Design review of a minibinder against a NifX family protein

The starting design was a helical minibinder of 87 residues with no reliably predicted position on its target, a putative Fe-Mo cluster-binding protein of the NifX family from unclassified Lachnospiraceae. All structures and outcomes here came from comparing computed models, and none was measured.

Target sequence: MAVRVGFASIDGNIIDQHFGHARFWQIYDIYEDDAKFVEVRKSYPACNGHCEGGFTDLIELLGDCQAIFTVKIGEGAAQAVLLKGIRVFEAQGSLVNIISALIEQNALADLEKKEEDRATQQT

Starting binder sequence: NLSKRQRKILYSITKQYLKKIKTEEDLERALNLFSLLPGLLKKFEKHIEKNREKYKKKGISEETLDKVIKRARKKIEEMEEAEKEKQ

Computed backbone of the complex, before any changes:
Amino acid sequence: MAVRVGFASIDGNIIDQHFGHARFWQIYDIYEDDAKFVEVRKSYPACNGHCEGGFTDLIELLGDCQAIFTVKIGEGAAQAVLLKGIRVFEAQGSLVNIISALIEQNALADLEKKEEDRATQQT
Amino acid sequence: NLSKRQRKILYSITKQYLKKIKTEEDLERALNLFSLLPGLLKKFEKHIEKNREKYKKKGISEETLDKVIKRARKKIEEMEEAEKEKQ
Repeated sequence: MAVRVGFASIDGNIIDQHFGHARFWQIYDIYEDDAKFVEVRKSYPACNGHCEGGFTDLIELLGDCQAIFTVKIGEGAAQAVLLKGIRVFEAQGSLVNIISALIEQNALADLEKKEEDRATQQT
Repeated sequence: NLSKRQRKILYSITKQYLKKIKTEEDLERALNLFSLLPGLLKKFEKHIEKNREKYKKKGISEETLDKVIKRARKKIEEMEEAEKEKQ
């Protein structure tokens, strides 16, 4: 139904934070022809940029997301996020443009397949 | 620059965003988001004026509300002037 995505963004307009240093995540639910703002989630930096093992709290914070968007993510953090079934994209720019592209380009089909797999595993 | 579909999505997102403004930071984020279209900025301005007491009850200062409205009005004028120059 809906695909939940998180954007690492302080101002709510552009992606502007690295994964490990992110303080704010803008959460959206994306539908086939629409999108809805859900909430802003506050996070604490996992560590001073050198800790792969400190991502557990951040990954739990984003655990309901099928995808996240951030300016940059380290290889170890990216692997940890992917192991939890969250797709990671490094991107800069406008949240609205990315949301529009997700709707227009059938990217939801790929993300919905992963959502169905996660839901099946939970039940 | 925005397509018809992008405008439709943006209007839907901004409608939901207005329902979730709780803090001064939320107002600043809203102003940034609504600044993508002058029509949205006009709706934002009217919404804030209509709901001043609601936001003051949430702890948002009258000064902040005035600043945000002033910035919205200035931005609307800038966007309308730029559109005139394309004629």

Each mutant was made from the best design so far, called the working design, and judged against it. All swaps were in the binder.

V68M, in helix 4, was flagged for a possible loss of predicted affinity. Neither the valine nor the longer methionine gave a dependable placement on the target, so no contacts could explain the loss.

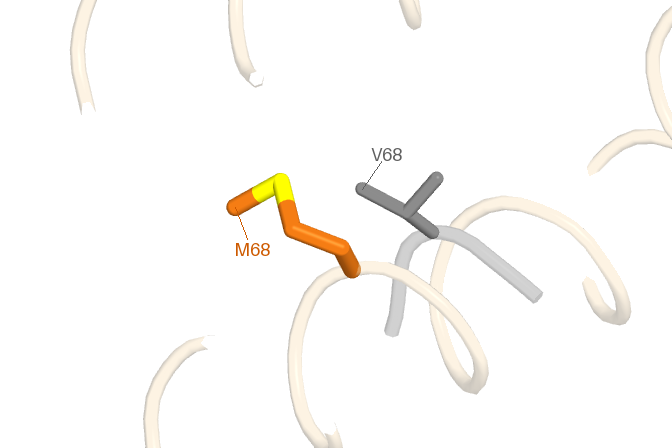
Binder swap V68M, with the old side chain in gray and the new in orange; target residues, blue in close-ups, were too distant to draw here. Only one of the repeated predictions is pictured each time, with dashes for its possible hydrogen bonds; the description keeps to bonds found in a majority of the models.

Carrying I13N in helix 1, the binder was predicted to bind less well than the working design. A hydrophobic side chain became a small polar one, but the pose was uncertain both before and after, leaving the cause open.

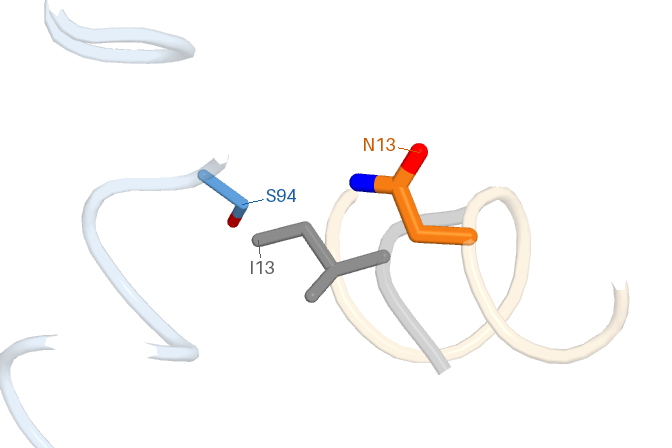
I13N near target S94, with the old binder laid onto the new pose.

Honestly, the R29S mutant looked like a step backward in the prediction. It removed a long, positively charged side chain from helix 2, and the binder still had no settled position from which to read contacts.

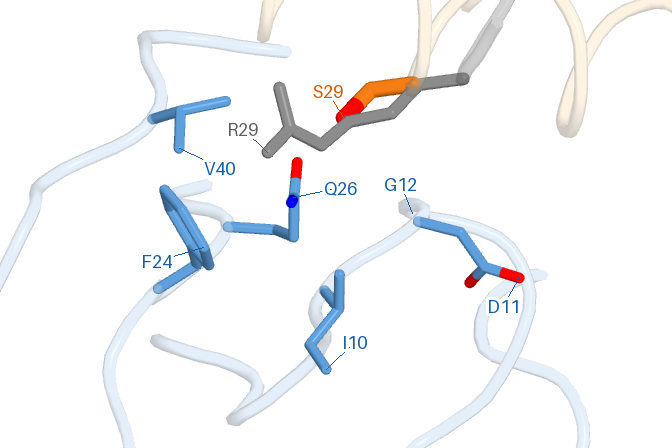
R29S with target I10, D11, G12, F24, Q26 and V40.

I13L drew a flag for a possible drop in modelled affinity. Leucine kept the size and hydrophobicity of isoleucine while moving its branch point, hinting that shape mattered, although neither version docked clearly enough to show how.

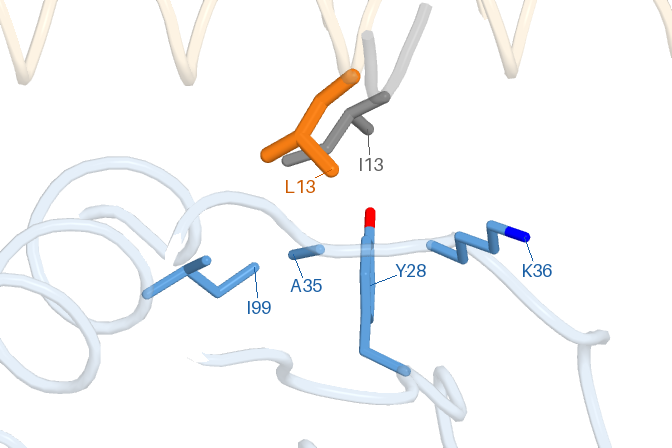
I13L with target Y28, A35, K36 and I99.

With N32H in helix 2, the binder was impaired in predicted binding. Exchanging an amide for an imidazole ring left the placement unresolved and the loss unexplained. The starting sequence remained the working design.

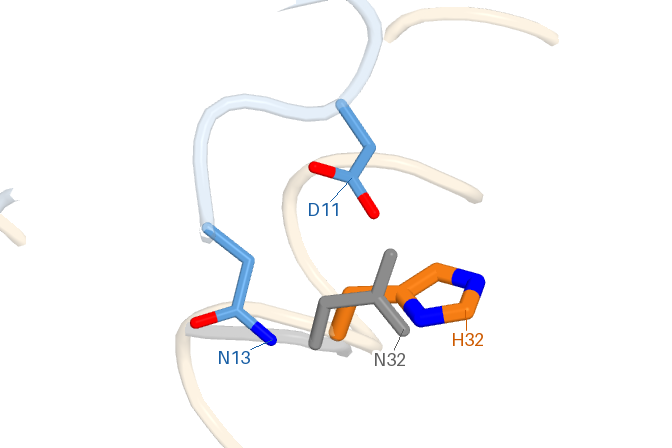
N32H with target D11 and N13.

The Q16S mutant, in helix 1, looked like a large improvement in predicted binding. The binder now took a well-defined pose, with S16 resting against target K36 and hydrogen bonding to the backbone of target F37. Serine probably let the helix approach this strand closely while offering it a hydroxyl, where the longer glutamine may have been in the way. Q16S was carried forward.

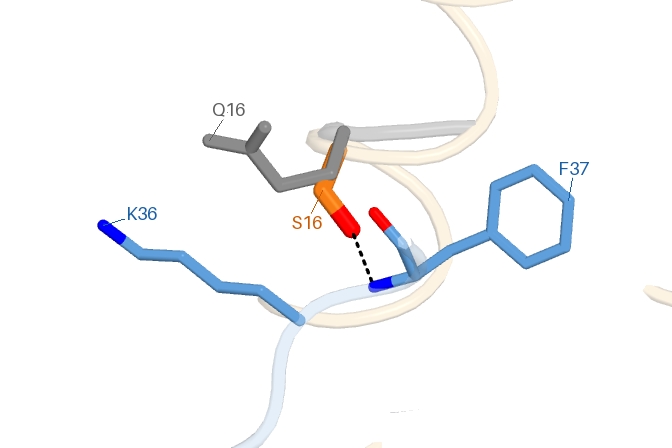
Q16S with target K36 and F37.

The pair I13Y and Y17I was flagged for a large predicted loss of affinity. Binder I13 had nestled against target Y28, A35 and I99, and binder Y17 against target F37; after the swaps, the defined pose was gone. Tyrosine may have crowded the hydrophobic patch at position 13, or isoleucine may have been a poor substitute for the ring at 17, but the effects could not be separated.

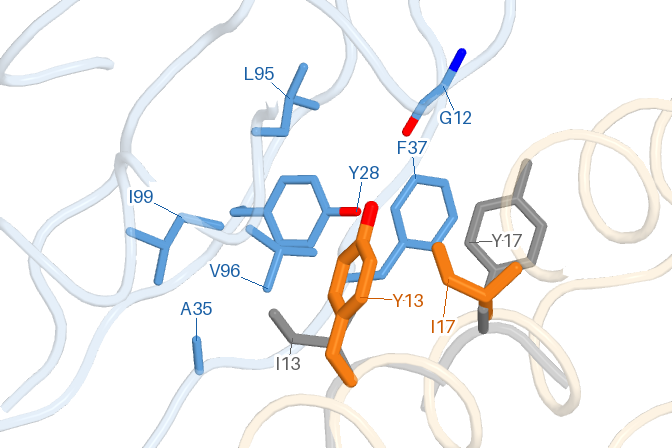
I13Y and Y17I laid onto the earlier pose, with target residues including Y28, A35, F37 and I99.

Carrying T14A in helix 1 and A72I in helix 4, the binder improved on the working design in predicted binding. Neither position kept up contact with the target before or after. Alanine favors helices and isoleucine adds hydrophobic bulk, so the pair may have steadied the binder's own fold, though neither could be credited alone. Both joined Q16S in the working design.

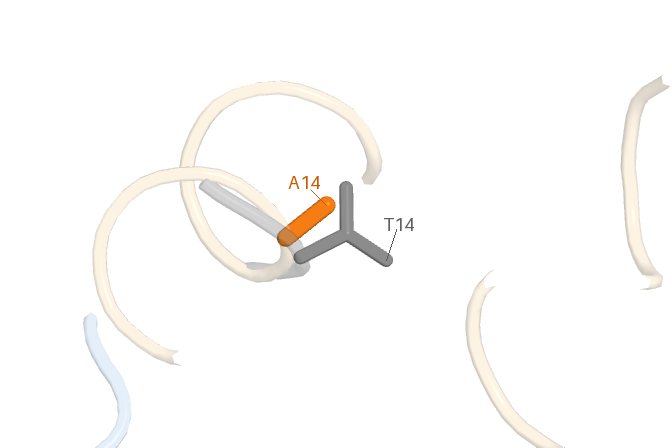
T14A, with no target residue near enough to draw.

Frankly, the mutant combining S3A and R29K looked like a long step backward in the model. Binder S3, in a loop, had only grazed target E104. Binder R29 had hydrogen bonded to the backbone of target I10 and lain against target D11, G12 and V40. The mutant could no longer be placed reliably, and the arginine's richer contacts made its loss the likelier cause, though this pair alone could not establish that.

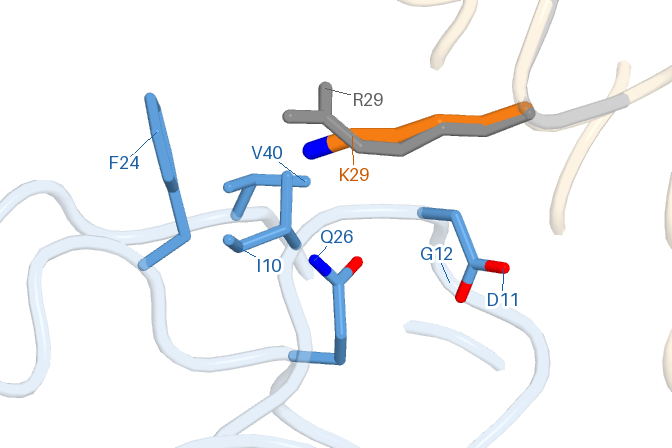
R29K laid onto the earlier pose, with target I10, D11, G12, F24, Q26 and V40.

S12Y with K20I, both in helix 1, raised a flag for a steep fall in computed affinity. Binder S12 had hydrogen bonded to target D34 and the A35 backbone, while binder K20 had leaned on target F37 and bonded to the V38 backbone. No dependable pose survived. Tyrosine was plausibly too bulky so near the strand, and isoleucine lacked lysine's reach and amino group; either or both could have been responsible.

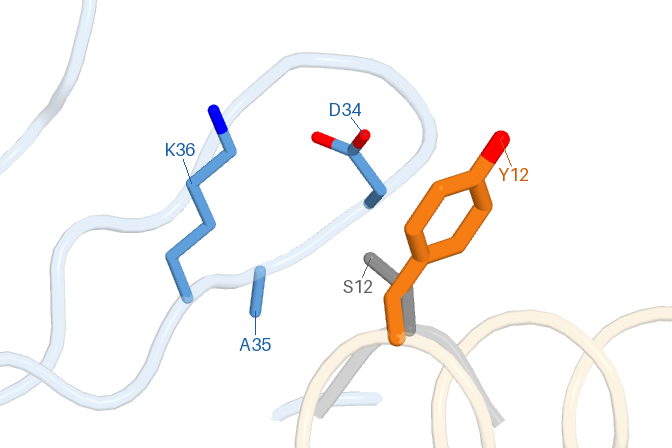
S12Y with target D34, A35 and K36.

Bearing A82E, the binder was essentially unchanged in predicted binding. This helix 4 position made no lasting contact with the target as alanine or glutamate, which probably explained why the added charge mattered little. The swap was not kept.

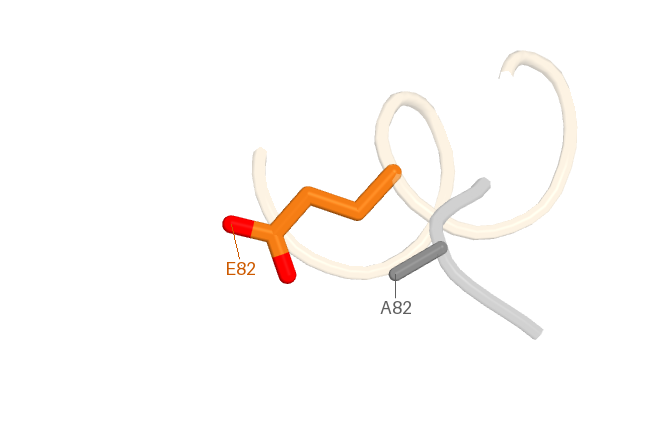
A82E, with no target residue close enough to show.

The R29K mutant, on its own, looked like a major setback for predicted binding. Arginine's hydrogen bond to the target I10 backbone and its contacts with target D11, G12 and V40 gave way to an uncertain pose, so this swap could do the damage without S3A. Because lysine preserved the charge, the target loop seemed to need arginine's flat guanidinium group and its arrangement of hydrogen bond donors.

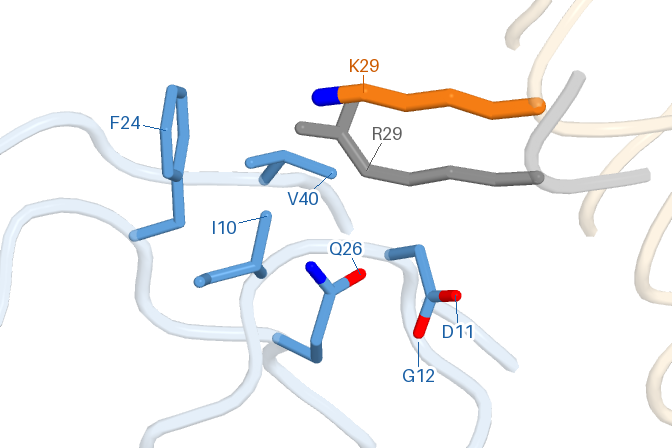
R29K with target I10, D11, G12, F24, Q26 and V40.

The flag on Q6E with K20G was a possible loss of predicted affinity. Binder Q6 had rested on target S100, whereas glutamate put a negative charge near target E104. Glycine at binder position 20 gave up the contact with target F37 and the bond to the V38 backbone. Charge repulsion, lost contacts and a more flexible helix 1 could each have contributed.

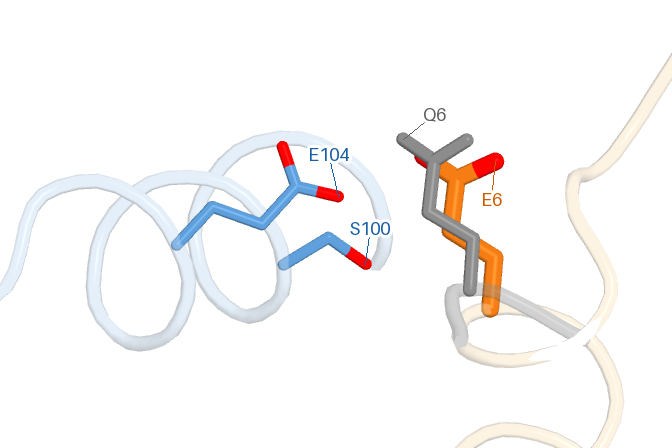
Q6E with target S100 and E104.

Carrying L36I in helix 2, the binder was expected to bind about as well as the working design. Both side chains touched target V96, suggesting that this hydrophobic contact tolerated either branching pattern. Leucine stayed.

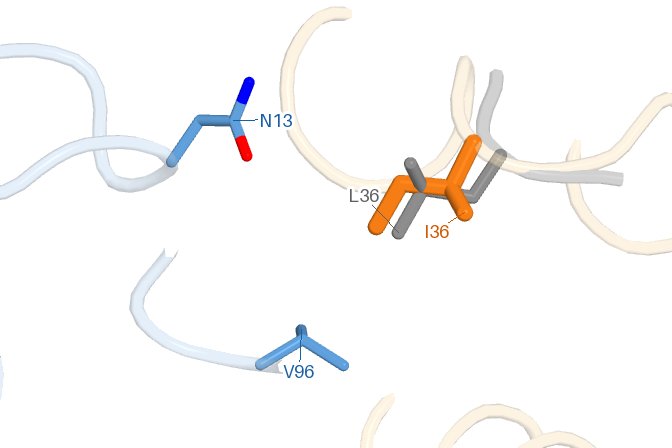
L36I with target N13 and V96.

Honestly, the I9F mutant looked like a step down in modelled binding. In helix 1, isoleucine had met target I103, and phenylalanine reached target D34, I99 and S100 as well. The wider contact did not explain the loss, although the rigid ring may have fitted awkwardly between the target's strand and helix.

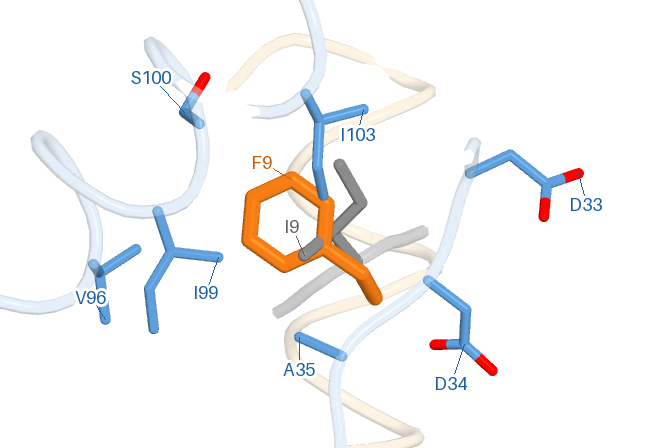
I9F with target residues including D34, I99, S100 and I103.

R5H was flagged as a possible no-op for predicted affinity. Near the start of helix 1, arginine's hydrogen bond to the backbone of target E32 was replaced by one from histidine to target D33. One polar contact apparently made up for the other, and the working design kept arginine.

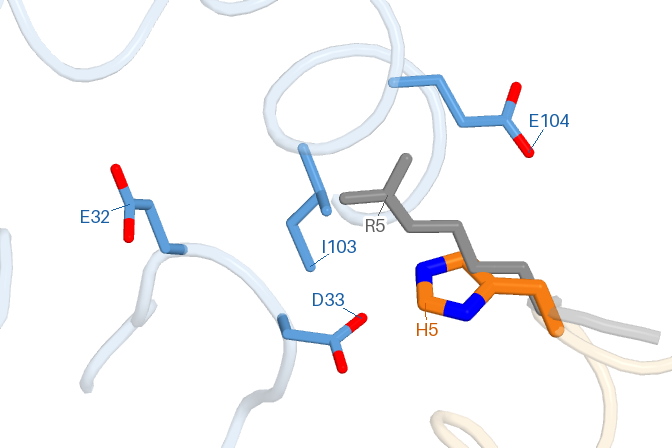
R5H with target E32, D33, I103 and E104.

With Y17F and L33A, the binder was severely impaired in predicted binding. Phenylalanine still lay against target F37, while alanine in helix 2 lost leucine's faint touch on target V96. Binder R29 also lost its bond to the target I10 backbone and its contact with D11. Removing the leucine's bulk or the tyrosine's hydroxyl may have shifted helix 2 against that loop, but neither swap was tested alone.

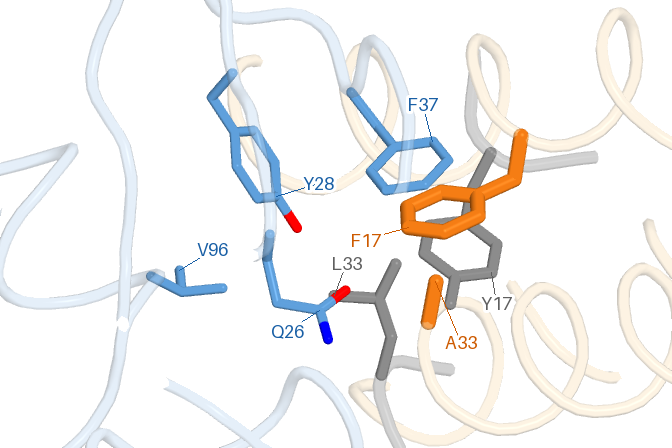
Y17F and L33A with target Q26, Y28, F37 and V96.

The L40V mutant, in helix 3, looked like an improvement in the prediction. Neither leucine nor valine held a contact with the target, but elsewhere binder I9 gained one with target S100, and binder L33 with target N13. The smaller side chain may have let the binding helices settle differently. L40V entered the working design.

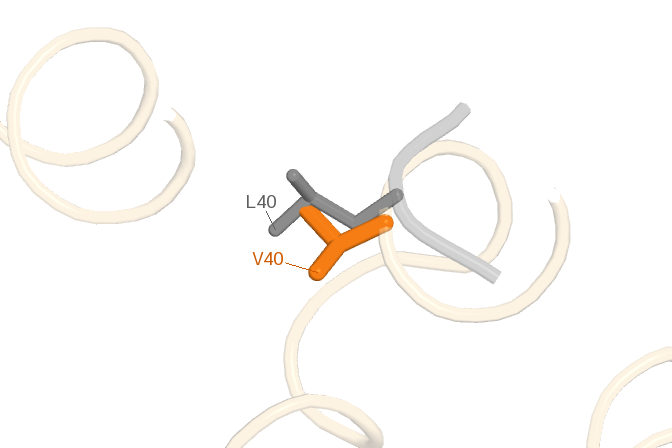
L40V, with no target residue within drawing distance.

R29N was flagged for a large loss of computed affinity. Arginine had bonded to the target I10 backbone and pressed against target D11, G12 and F24, and of these asparagine kept only D11. Binder L10 picked up target V96, but hydrogen bonds disappeared from binder Q6 to target N97, binder K20 to the target F37 backbone, and binder N32 to the target D11 backbone. Asparagine was probably too short to anchor the loop, loosening the wider interface, and the swap was dropped.

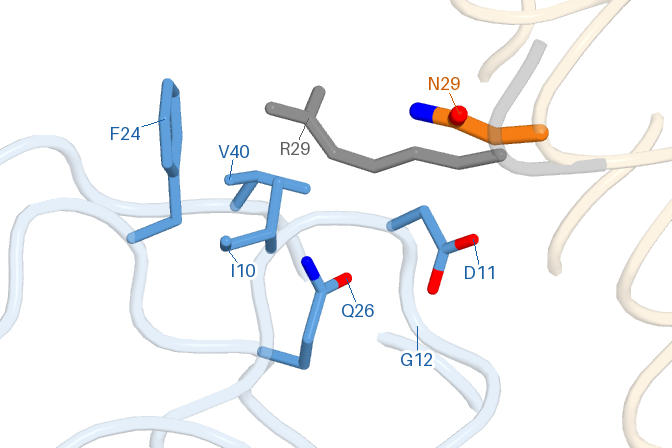
R29N with target I10, D11, G12, F24, Q26 and V40.

The best design overall carried T14A, Q16S, L40V and A72I. It had a confidently modelled interface and was predicted to bind far better than the start.

Final binder sequence: NLSKRQRKILYSIAKSYLKKIKTEEDLERALNLFSLLPGVLKKFEKHIEKNREKYKKKGISEETLDKVIKRIRKKIEEMEEAEKEKQ

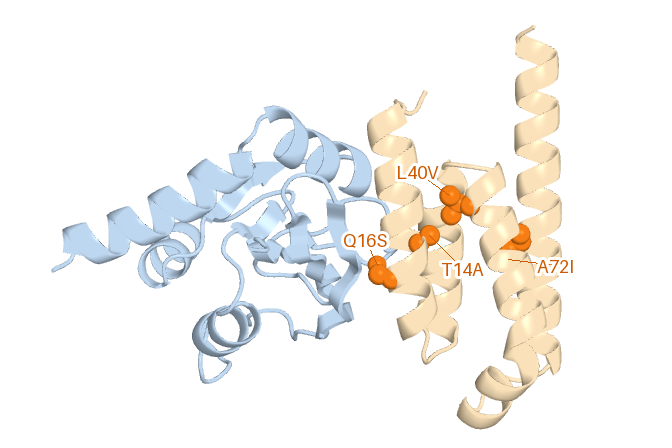
The whole final complex, with the target in pale blue, the binder in pale orange and the side chains changed by T14A, Q16S, L40V and A72I as orange spheres.

The predictions favored a binder whose first helix lay closely along the target strand from D34 to V38. Small polar side chains suited that approach: binder S16, the clearest single gain, bonded to the target F37 backbone, and binder S12 to target D34 and the A35 backbone. The long binder K20 reached the backbone of target F37 and V38, with binder Y17 also against F37. Isoleucine was preferred at binder position 13, against target Y28 and A35, and at position 9, against target S100 and I103. Nearby, neutral binder Q6 bonded to target N97, and binder R5 formed a salt bridge with target D33, though histidine had served about as well there.

On helix 2, the predictions favored arginine at position 29, against target F24 and the loop from I10 to G12; serine, lysine and asparagine all fared worse. Binder N32 and L33 supported it at target D11 and N13, and either leucine or isoleucine at binder position 36 covered target V96. Swaps away from the interface also brought predicted gains. The models argued against replacing binder R29 or I13 and against an aromatic ring at position 9. On the weaker evidence of paired swaps, they also discouraged bulk at binder position 12, negative charge near target E104, and trimming binder Y17, K20 or L33.